# A minibinder against a Streptomyces secreted protein

The binder covers a helical stretch of its target, a secreted protein or lipoprotein from Streptomyces, together with neighboring strands and loops. This surface mixes exposed hydrophobic side chains with polar and charged ones. All structures and effects on binding described here are computed, and none has been tested experimentally.

Target sequence: MSADEAQARKAVIAAYQSMADEQAKAYAKSSLAGSDITKYATGKALRDVKDAVFVNMQNGIVVKGEPKVIAAEDDVTLDTTSKPQRASLQVCFDTNTWKPVDKKTGKSVAPPNQVKRYTITANLQQQRSRWLVTDEKADKEKTC

Starting binder: MKKKSKKASKKAVKKAVKEIKSAAEKSGGDEAAIRAAFVKIVKKNGFSKEENREVFENVRPYFF

Structure prediction before any mutation:
Amino acid sequence: MSADEAQARKAVIAAYQSMADEQAKAYAKSSLAGSDITKYATGKALRDVKDAVFVNMQNGIVVKGEPKVIAAEDDVTLDTTSKPQRASLQVCFDTNTWKPVDKKTGKSVAPPNQVKRYTITANLQQQRSRWLVTDEKADKEKTC
Amino acid sequence: MKKKSKKASKKAVKKAVKEIKSAAEKSGGDEAAIRAAFVKIVKKNGFSKEENREVFENVRPYFF
């Protein structure tokens, strides 16, 4: 793997981690006010976050803590020939420390026996020297 | 804002719950698809906060 490829793979992982960080901040207050999420997400990925925030805000739900994102450079696939450049990333997404609760009561709103650690496949595009997550899909049957 | 009758409100809520459950079945439990359906249907119907909450409580197991 070239040094340029390794740096690109690290940048892809960092962009996904930054999106997850902005998601955790937004879900903690069920609002995107003051969020930098649009620096790291676009397309379906951004719409999915907006939808989740709307659902949680309307129903008095906040999410405490943050998820853990586990990824290695080998989990990144680069396509540098496309315009814009594209990447895919396979992430182990651990939600054991990311708990949805009723804002007023503090009670958990998660269903019992929820799968808490699972694979997400994310797609990214590079726009103006930034990697943005365009879409992602969770597979809760593919635990990690 | 025009207030709907209680009968029309309950009918619209029941229909919305049905539509969201159908989206959940069709997507194989894809939470993002289910949330998108919830948002689309709730906004299309112009539901109040109370109506939103009633819909949510009937489909809550599909989230999270």

The 64-residue binder meets the target mainly through helices 2 and 3 and its C-terminal residue. Each variant is made from, and compared with, the parent sequence, meaning the best design so far. Swaps always refer to binder residues.

## Helix 3 and the C-terminus

With F56Q, predicted engagement of the target is reduced. In helix 3, F56 lies against target V55, N59 and I61, whereas glutamine keeps only N59. The two hydrophobic target residues probably need a broad nonpolar partner, which an amide cannot supply. F56 stays.

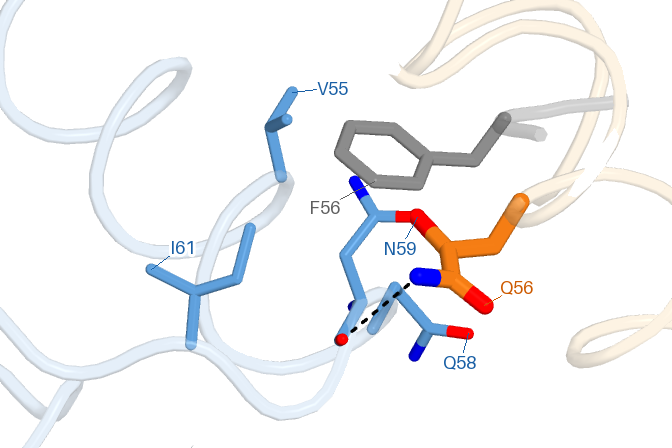
F56Q near target V55, N59 and I61, with the old side chain gray, the new one orange and target residues blue. In every panel, a dashed line is a polar contact in that particular model; the text goes by what most predictions agree on, which may be fewer bonds.

F64Y, placed in the parent sequence, leaves predicted binding about where it was. The terminal phenylalanine rests on target I61, P100, V109 and P111, and its backbone hydrogen-bonds to target Q114. Tyrosine sits similarly, exchanging target P111 for A110 and adding a hydrogen bond to target N56. That bond may only repay the cost of taking a hydroxyl out of water. The swap is not kept.

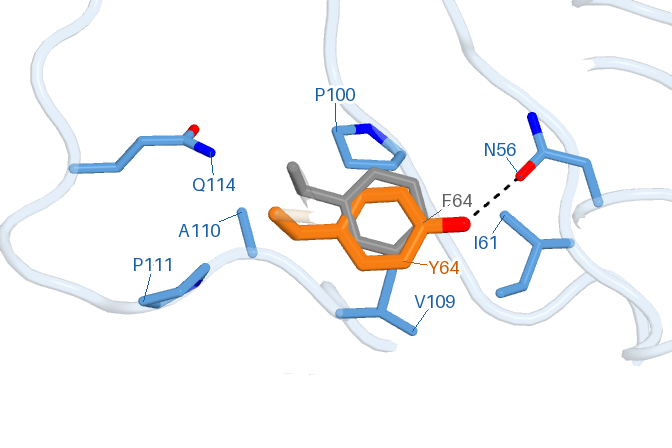
F64Y among target N56, I61, P100, V109 and Q114.

R53K is expected to make the binder about as potent as the parent. Either basic side chain in helix 3 only grazes target N59, so little seems to be at stake. The parent is unchanged.

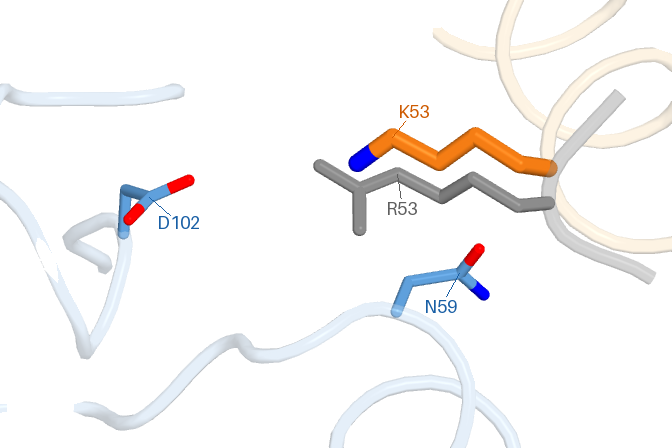
R53K beside target N59 and D102.

## The two contact helices

After D30S, F38I, V39E and F56S, predicted affinity is far lower. The model cannot place this variant reliably. In the parent, loop residue D30 pairs with target K137, F38 and F56 cover target V55, and V39 meets target D51 and F54. Removing both rings and putting an acid beside target D51 are plausible causes, though inseparable here. All are discarded.

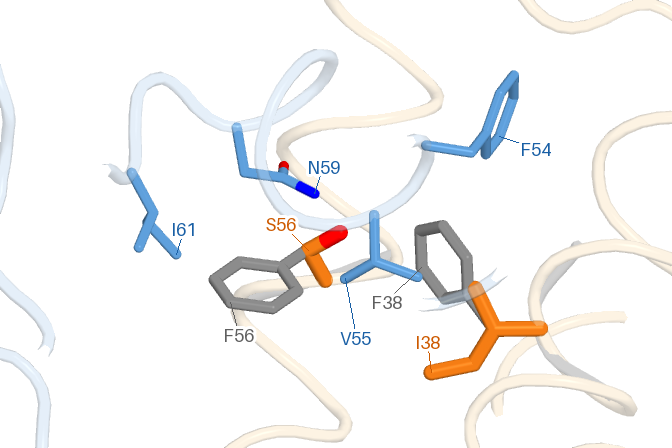
F56S and F38I overlaid on the parent's pose, near target F54, V55, N59 and I61.

E31Q, R35H, K49L and F64L against the parent give roughly a tie in predicted binding. In helix 2, Q31 gives up the salt bridge to target K140, while H35 keeps target A52 and V55 and adds D51. L49 settles against target Q58, but L64 retains little of the terminal ring's contact. Gains may offset losses, and the parent stands.

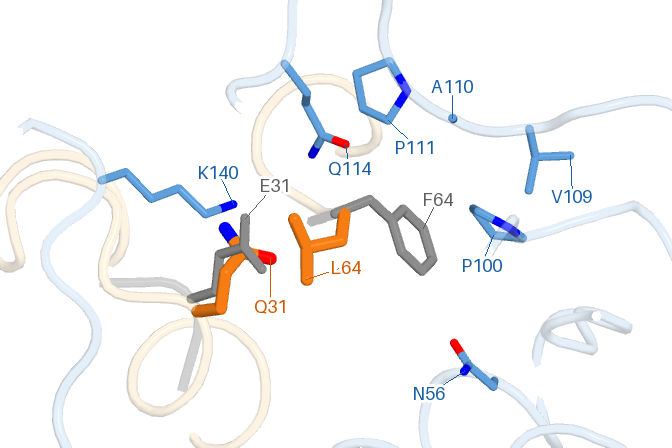
F64L and E31Q with target P100, V109, P111, Q114 and K140.

A32G, R35F, R53M and F64L together place the variant far below the parent in modeled binding. No dependable complex emerges. Glycine may loosen helix 2 near target K44 and D48, and two arginines disappear from a face that meets acidic residues. F64L also occurs in the preceding tie, so it is unlikely to explain this alone. Nothing is retained.

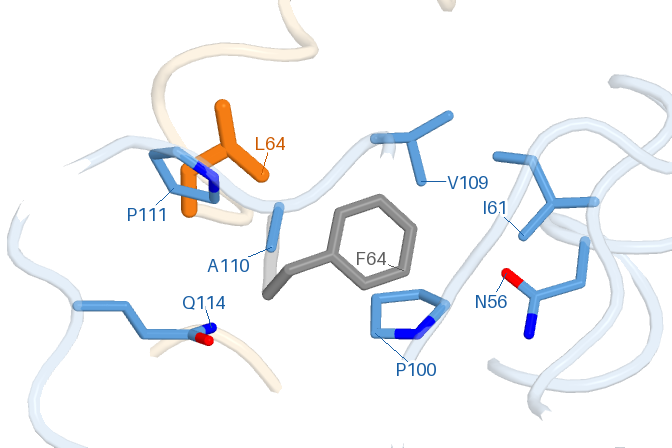
F64L overlaid on the parent's pose, among target I61, P100, V109 and P111.

With R35F, K49Y, N52L and R53Y, predicted engagement is sharply reduced. The binding position again becomes uncertain. Originally R35 lies along target A52 and V55, while the other three residues skim target Q58 or N59. Bulky, greasy replacements may suit these amides poorly, but no single swap can be blamed. The parent remains.

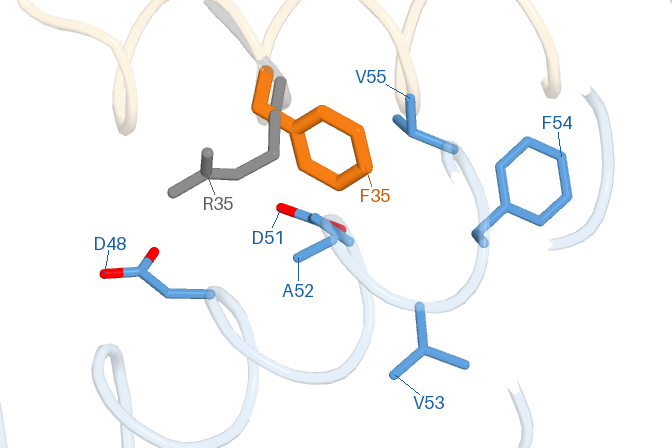
R35F overlaid on the parent's pose, near target D48, D51, A52 and V55.

F38L and F56H, introduced together, shift predicted binding unfavorably. L38 still touches target V55. H56 hydrogen-bonds to target N59 but loses V55 and I61, and binder F64 slips off target V109. As with glutamine, a polar residue at 56 seems a poor exchange for hydrophobic coverage, although F38L may contribute. Neither is kept.

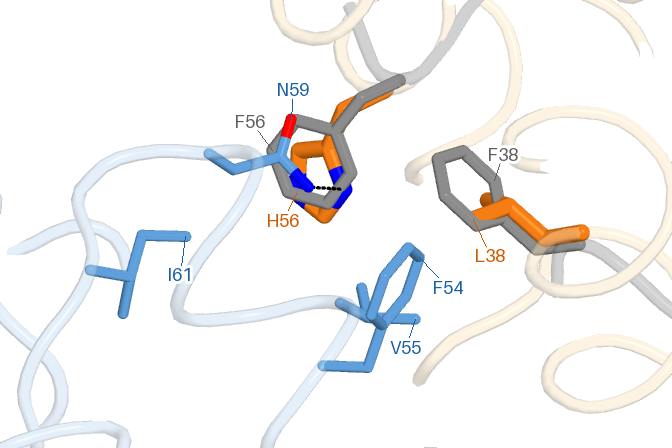
F56H and F38L beside target F54, V55, N59 and I61.

## Around target Q58 and N59

F38Y is predicted to make the binder more potent. The helix 2 ring stays on target V55, and its new hydroxyl hydrogen-bonds to target N59. Elsewhere, binder A32 meets target D48, and the backbone of binder F64 bonds to target K140. The likely advantage is a polar bond added without surrendering nonpolar contact. Y38 enters the parent sequence.

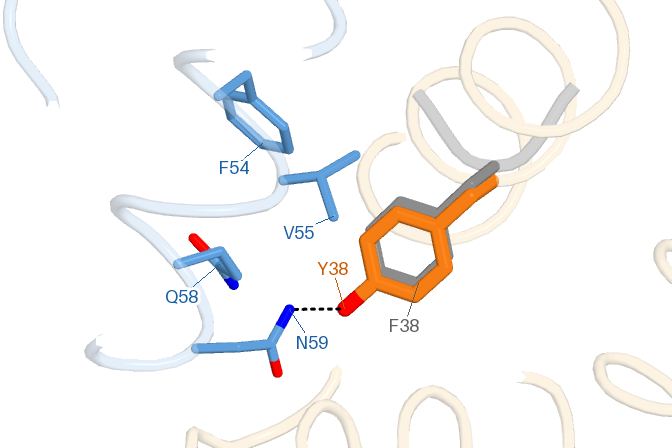
F38Y beside target F54, V55, Q58 and N59.

After N52S and F64Y, predicted affinity is higher. N52 only brushes target Q58 and N59, whereas the shorter serine fits against Q58 and hydrogen-bonds to it. Y64 keeps the ring's hydrophobic contacts and bonds to target N56, though the backbone bond to target K140 goes. The earlier F64Y tie points toward serine, but that parent lacked Y38, so the credit remains uncertain. Both swaps are carried forward.

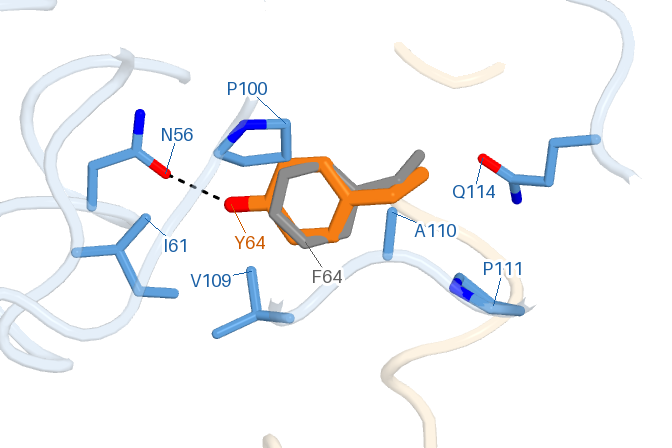
F64Y with target N56, I61, P100, V109, A110 and Q114.

R53K against this new parent is about even in modeled binding. Arginine now lies against target N59, hydrogen-bonds to its backbone and forms a salt bridge with target D102. Lysine only grazes both, and binder R60 loses its bond to the backbone of target V109. These exposed bonds may be worth little in competition with water. R53 stays.

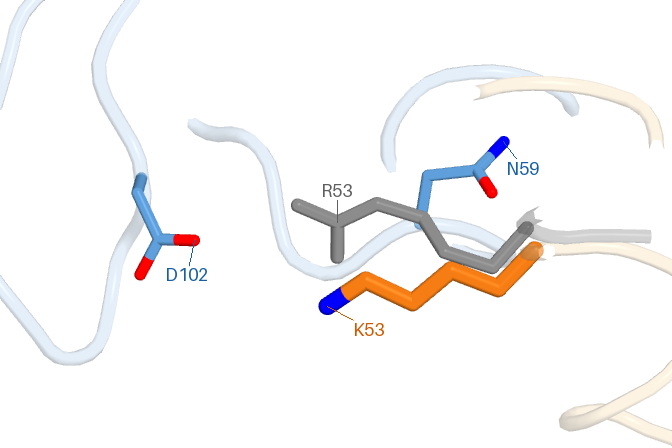
R53K near target N59 and D102.

D30T, V39K, R53W and P61Q put the variant far below the parent in predicted binding. Its placement is unreliable, so only the old contacts offer clues. The swaps remove the charges that pair with target K137 and D102, put a charge beside target F54, and replace a proline near target P111 and Q114. Any could matter, and none is kept.

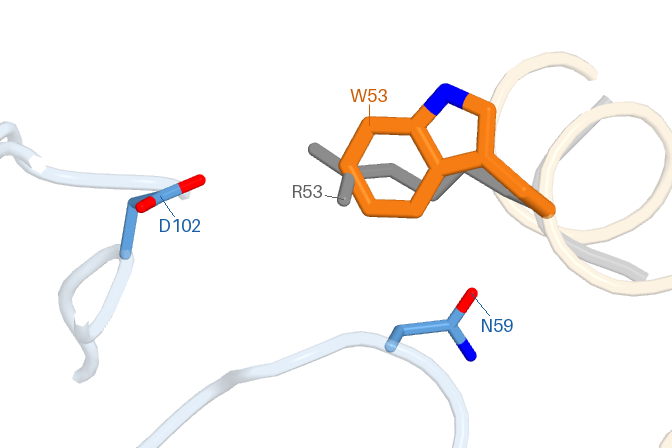
R53W overlaid on the parent's pose, beside target N59 and D102.

With E31Y, S52A, R53Y and P61M, predicted engagement falls steeply. The model finds no convincing arrangement. The side chains that paired with target K140 and D102 are gone, as is the hydroxyl facing target Q58. Losing these together may leave too little to orient the binder. The parent is unchanged.

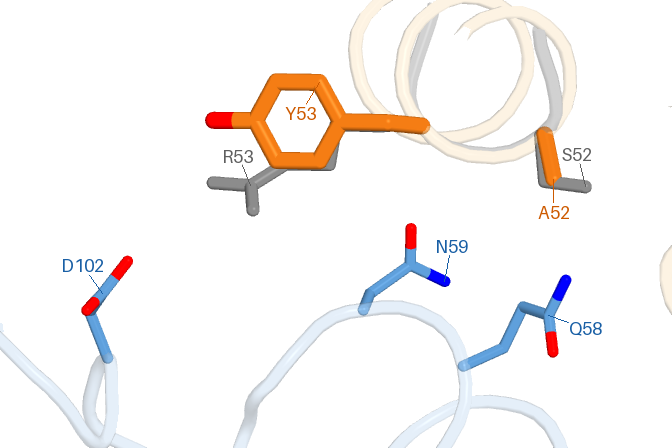
R53Y and S52A overlaid on the parent's pose, near target Q58, N59 and D102.

## Helix 2 and its surroundings

A32R, placed in the parent sequence, shifts predicted binding unfavorably. Alanine sits lightly beside target K44 and D48. Arginine leans on D48 and reaches target E136 to form a salt bridge. These added contacts do not explain the decline, though crowding or repulsion from target K44 might. A32 stays.

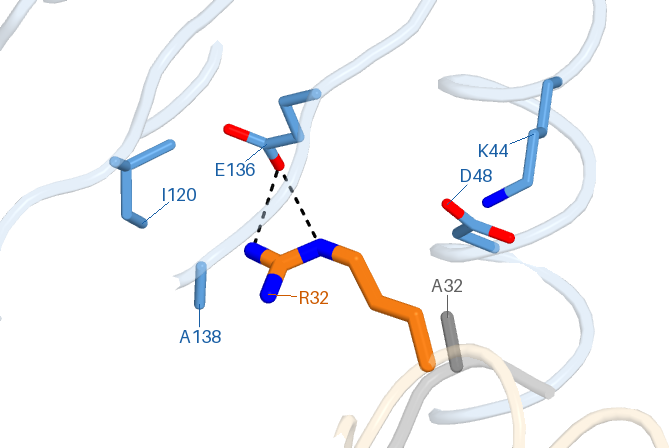
A32R among target K44, D48 and E136.

K43L with R53K is expected to leave potency about equal to the parent's. Leucine lies on target F54 much as the nonpolar stem of K43 does. K53 again gives up arginine's bonds to target N59 and D102 at little apparent cost. The pair is not adopted.

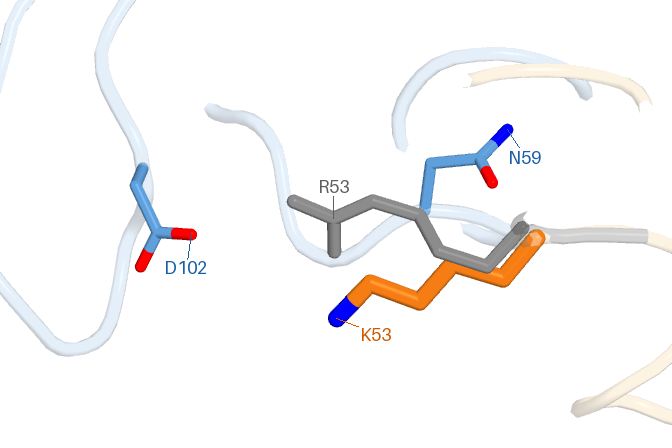
R53K with target N59 and D102.

After K21L and K43L, predicted affinity is about the same. Position 21, in helix 1, makes no lasting contact as either residue, and L43 again meets target F54. That ring seems to accept either aliphatic partner. The parent stands.

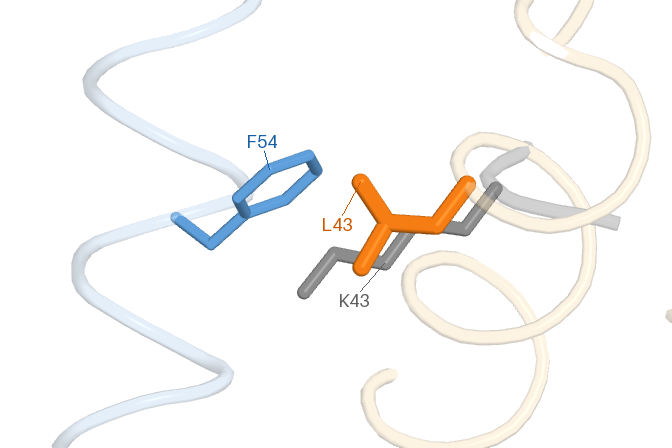
K43L beside target F54.

D30V, A36V, Y38G and F63L against the parent give a large predicted advantage to the parent. The variant has no trustworthy bound position. Glycine removes the side chain spanning target V55 and N59 and may destabilize helix 2, making it a natural suspect. However, the salt bridge to target K137 also goes, position 36 grows beside target D51, and position 63 shrinks beside target V55. All are discarded.

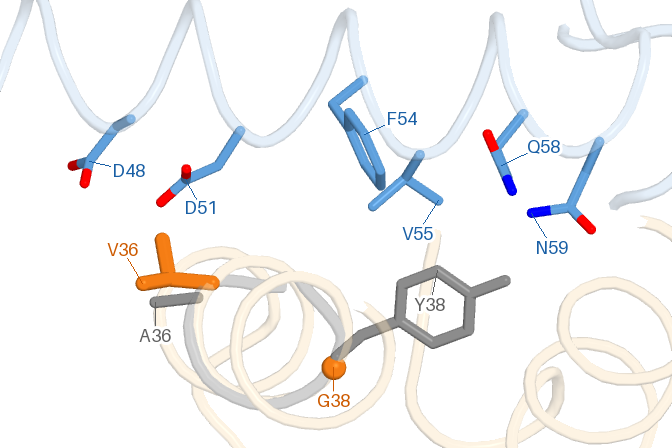
Y38G and A36V overlaid on the parent's pose, near target D51, F54, V55 and N59.

A37E, K43L, R53K and F63L place the variant above the parent in predicted binding. Position 37 stays clear of the target, and L43 keeps target F54. K53 holds the bond to the backbone of target N59 but lacks the D102 salt bridge. L63 has less contact with target V55 than F63 had, and binder R60 loses its bond to target V109. The contacts do not explain the gain. Since K43L with R53K tied, A37E or F63L may help, perhaps through the binder's own fold. All four are kept.

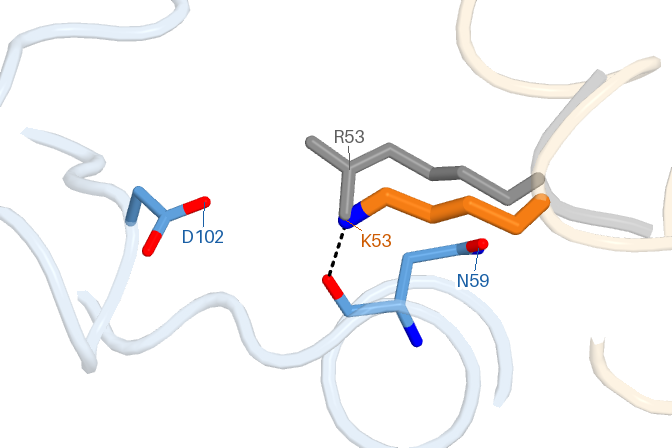
R53K next to target N59 and D102.

## What the target wants

The best design carries A37E, F38Y, K43L, N52S, R53K, F63L and F64Y. It is predicted to bind far better than the start, with a confidently modeled interface.

Final binder: MKKKSKKASKKAVKKAVKEIKSAAEKSGGDEAAIRAEYVKIVLKNGFSKEESKEVFENVRPYLY

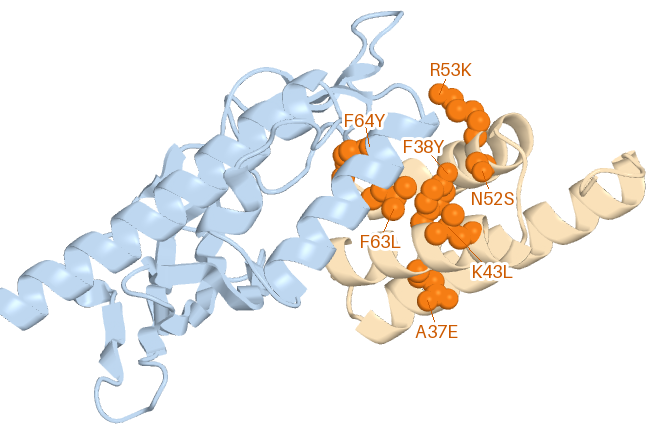
The final complex, with the target pale blue, the binder pale orange and side chains that differ from the start as orange spheres.

The predictions favor hydrophobic coverage of target F54, V55 and I61, edged with hydrogen bonds. Binder position 56 does best as phenylalanine, and position 38 as tyrosine, which serves both target V55 and N59. Binder V39, V42 and either leucine or lysine at 43 cover target F54. An aromatic residue at 64 fits against target I61, P100 and V109, although leucine is tolerated in one combination.

Around this center, the favored design has serine at 52 for target Q58, a basic residue at 53 near target N59, and a small residue at 32. Binder D30 and E31 pair with target K137 and K140, though neither is tested alone.

The predictions argue against polar replacements at 56 and arginine at 32. Less certainly, because they appear only in combinations, they disfavor glycine in helix 2, charge at 39, phenylalanine at 35 and large uncharged residues at 53. A new hydrogen bond looks most useful when the hydrophobic contact beside it is preserved.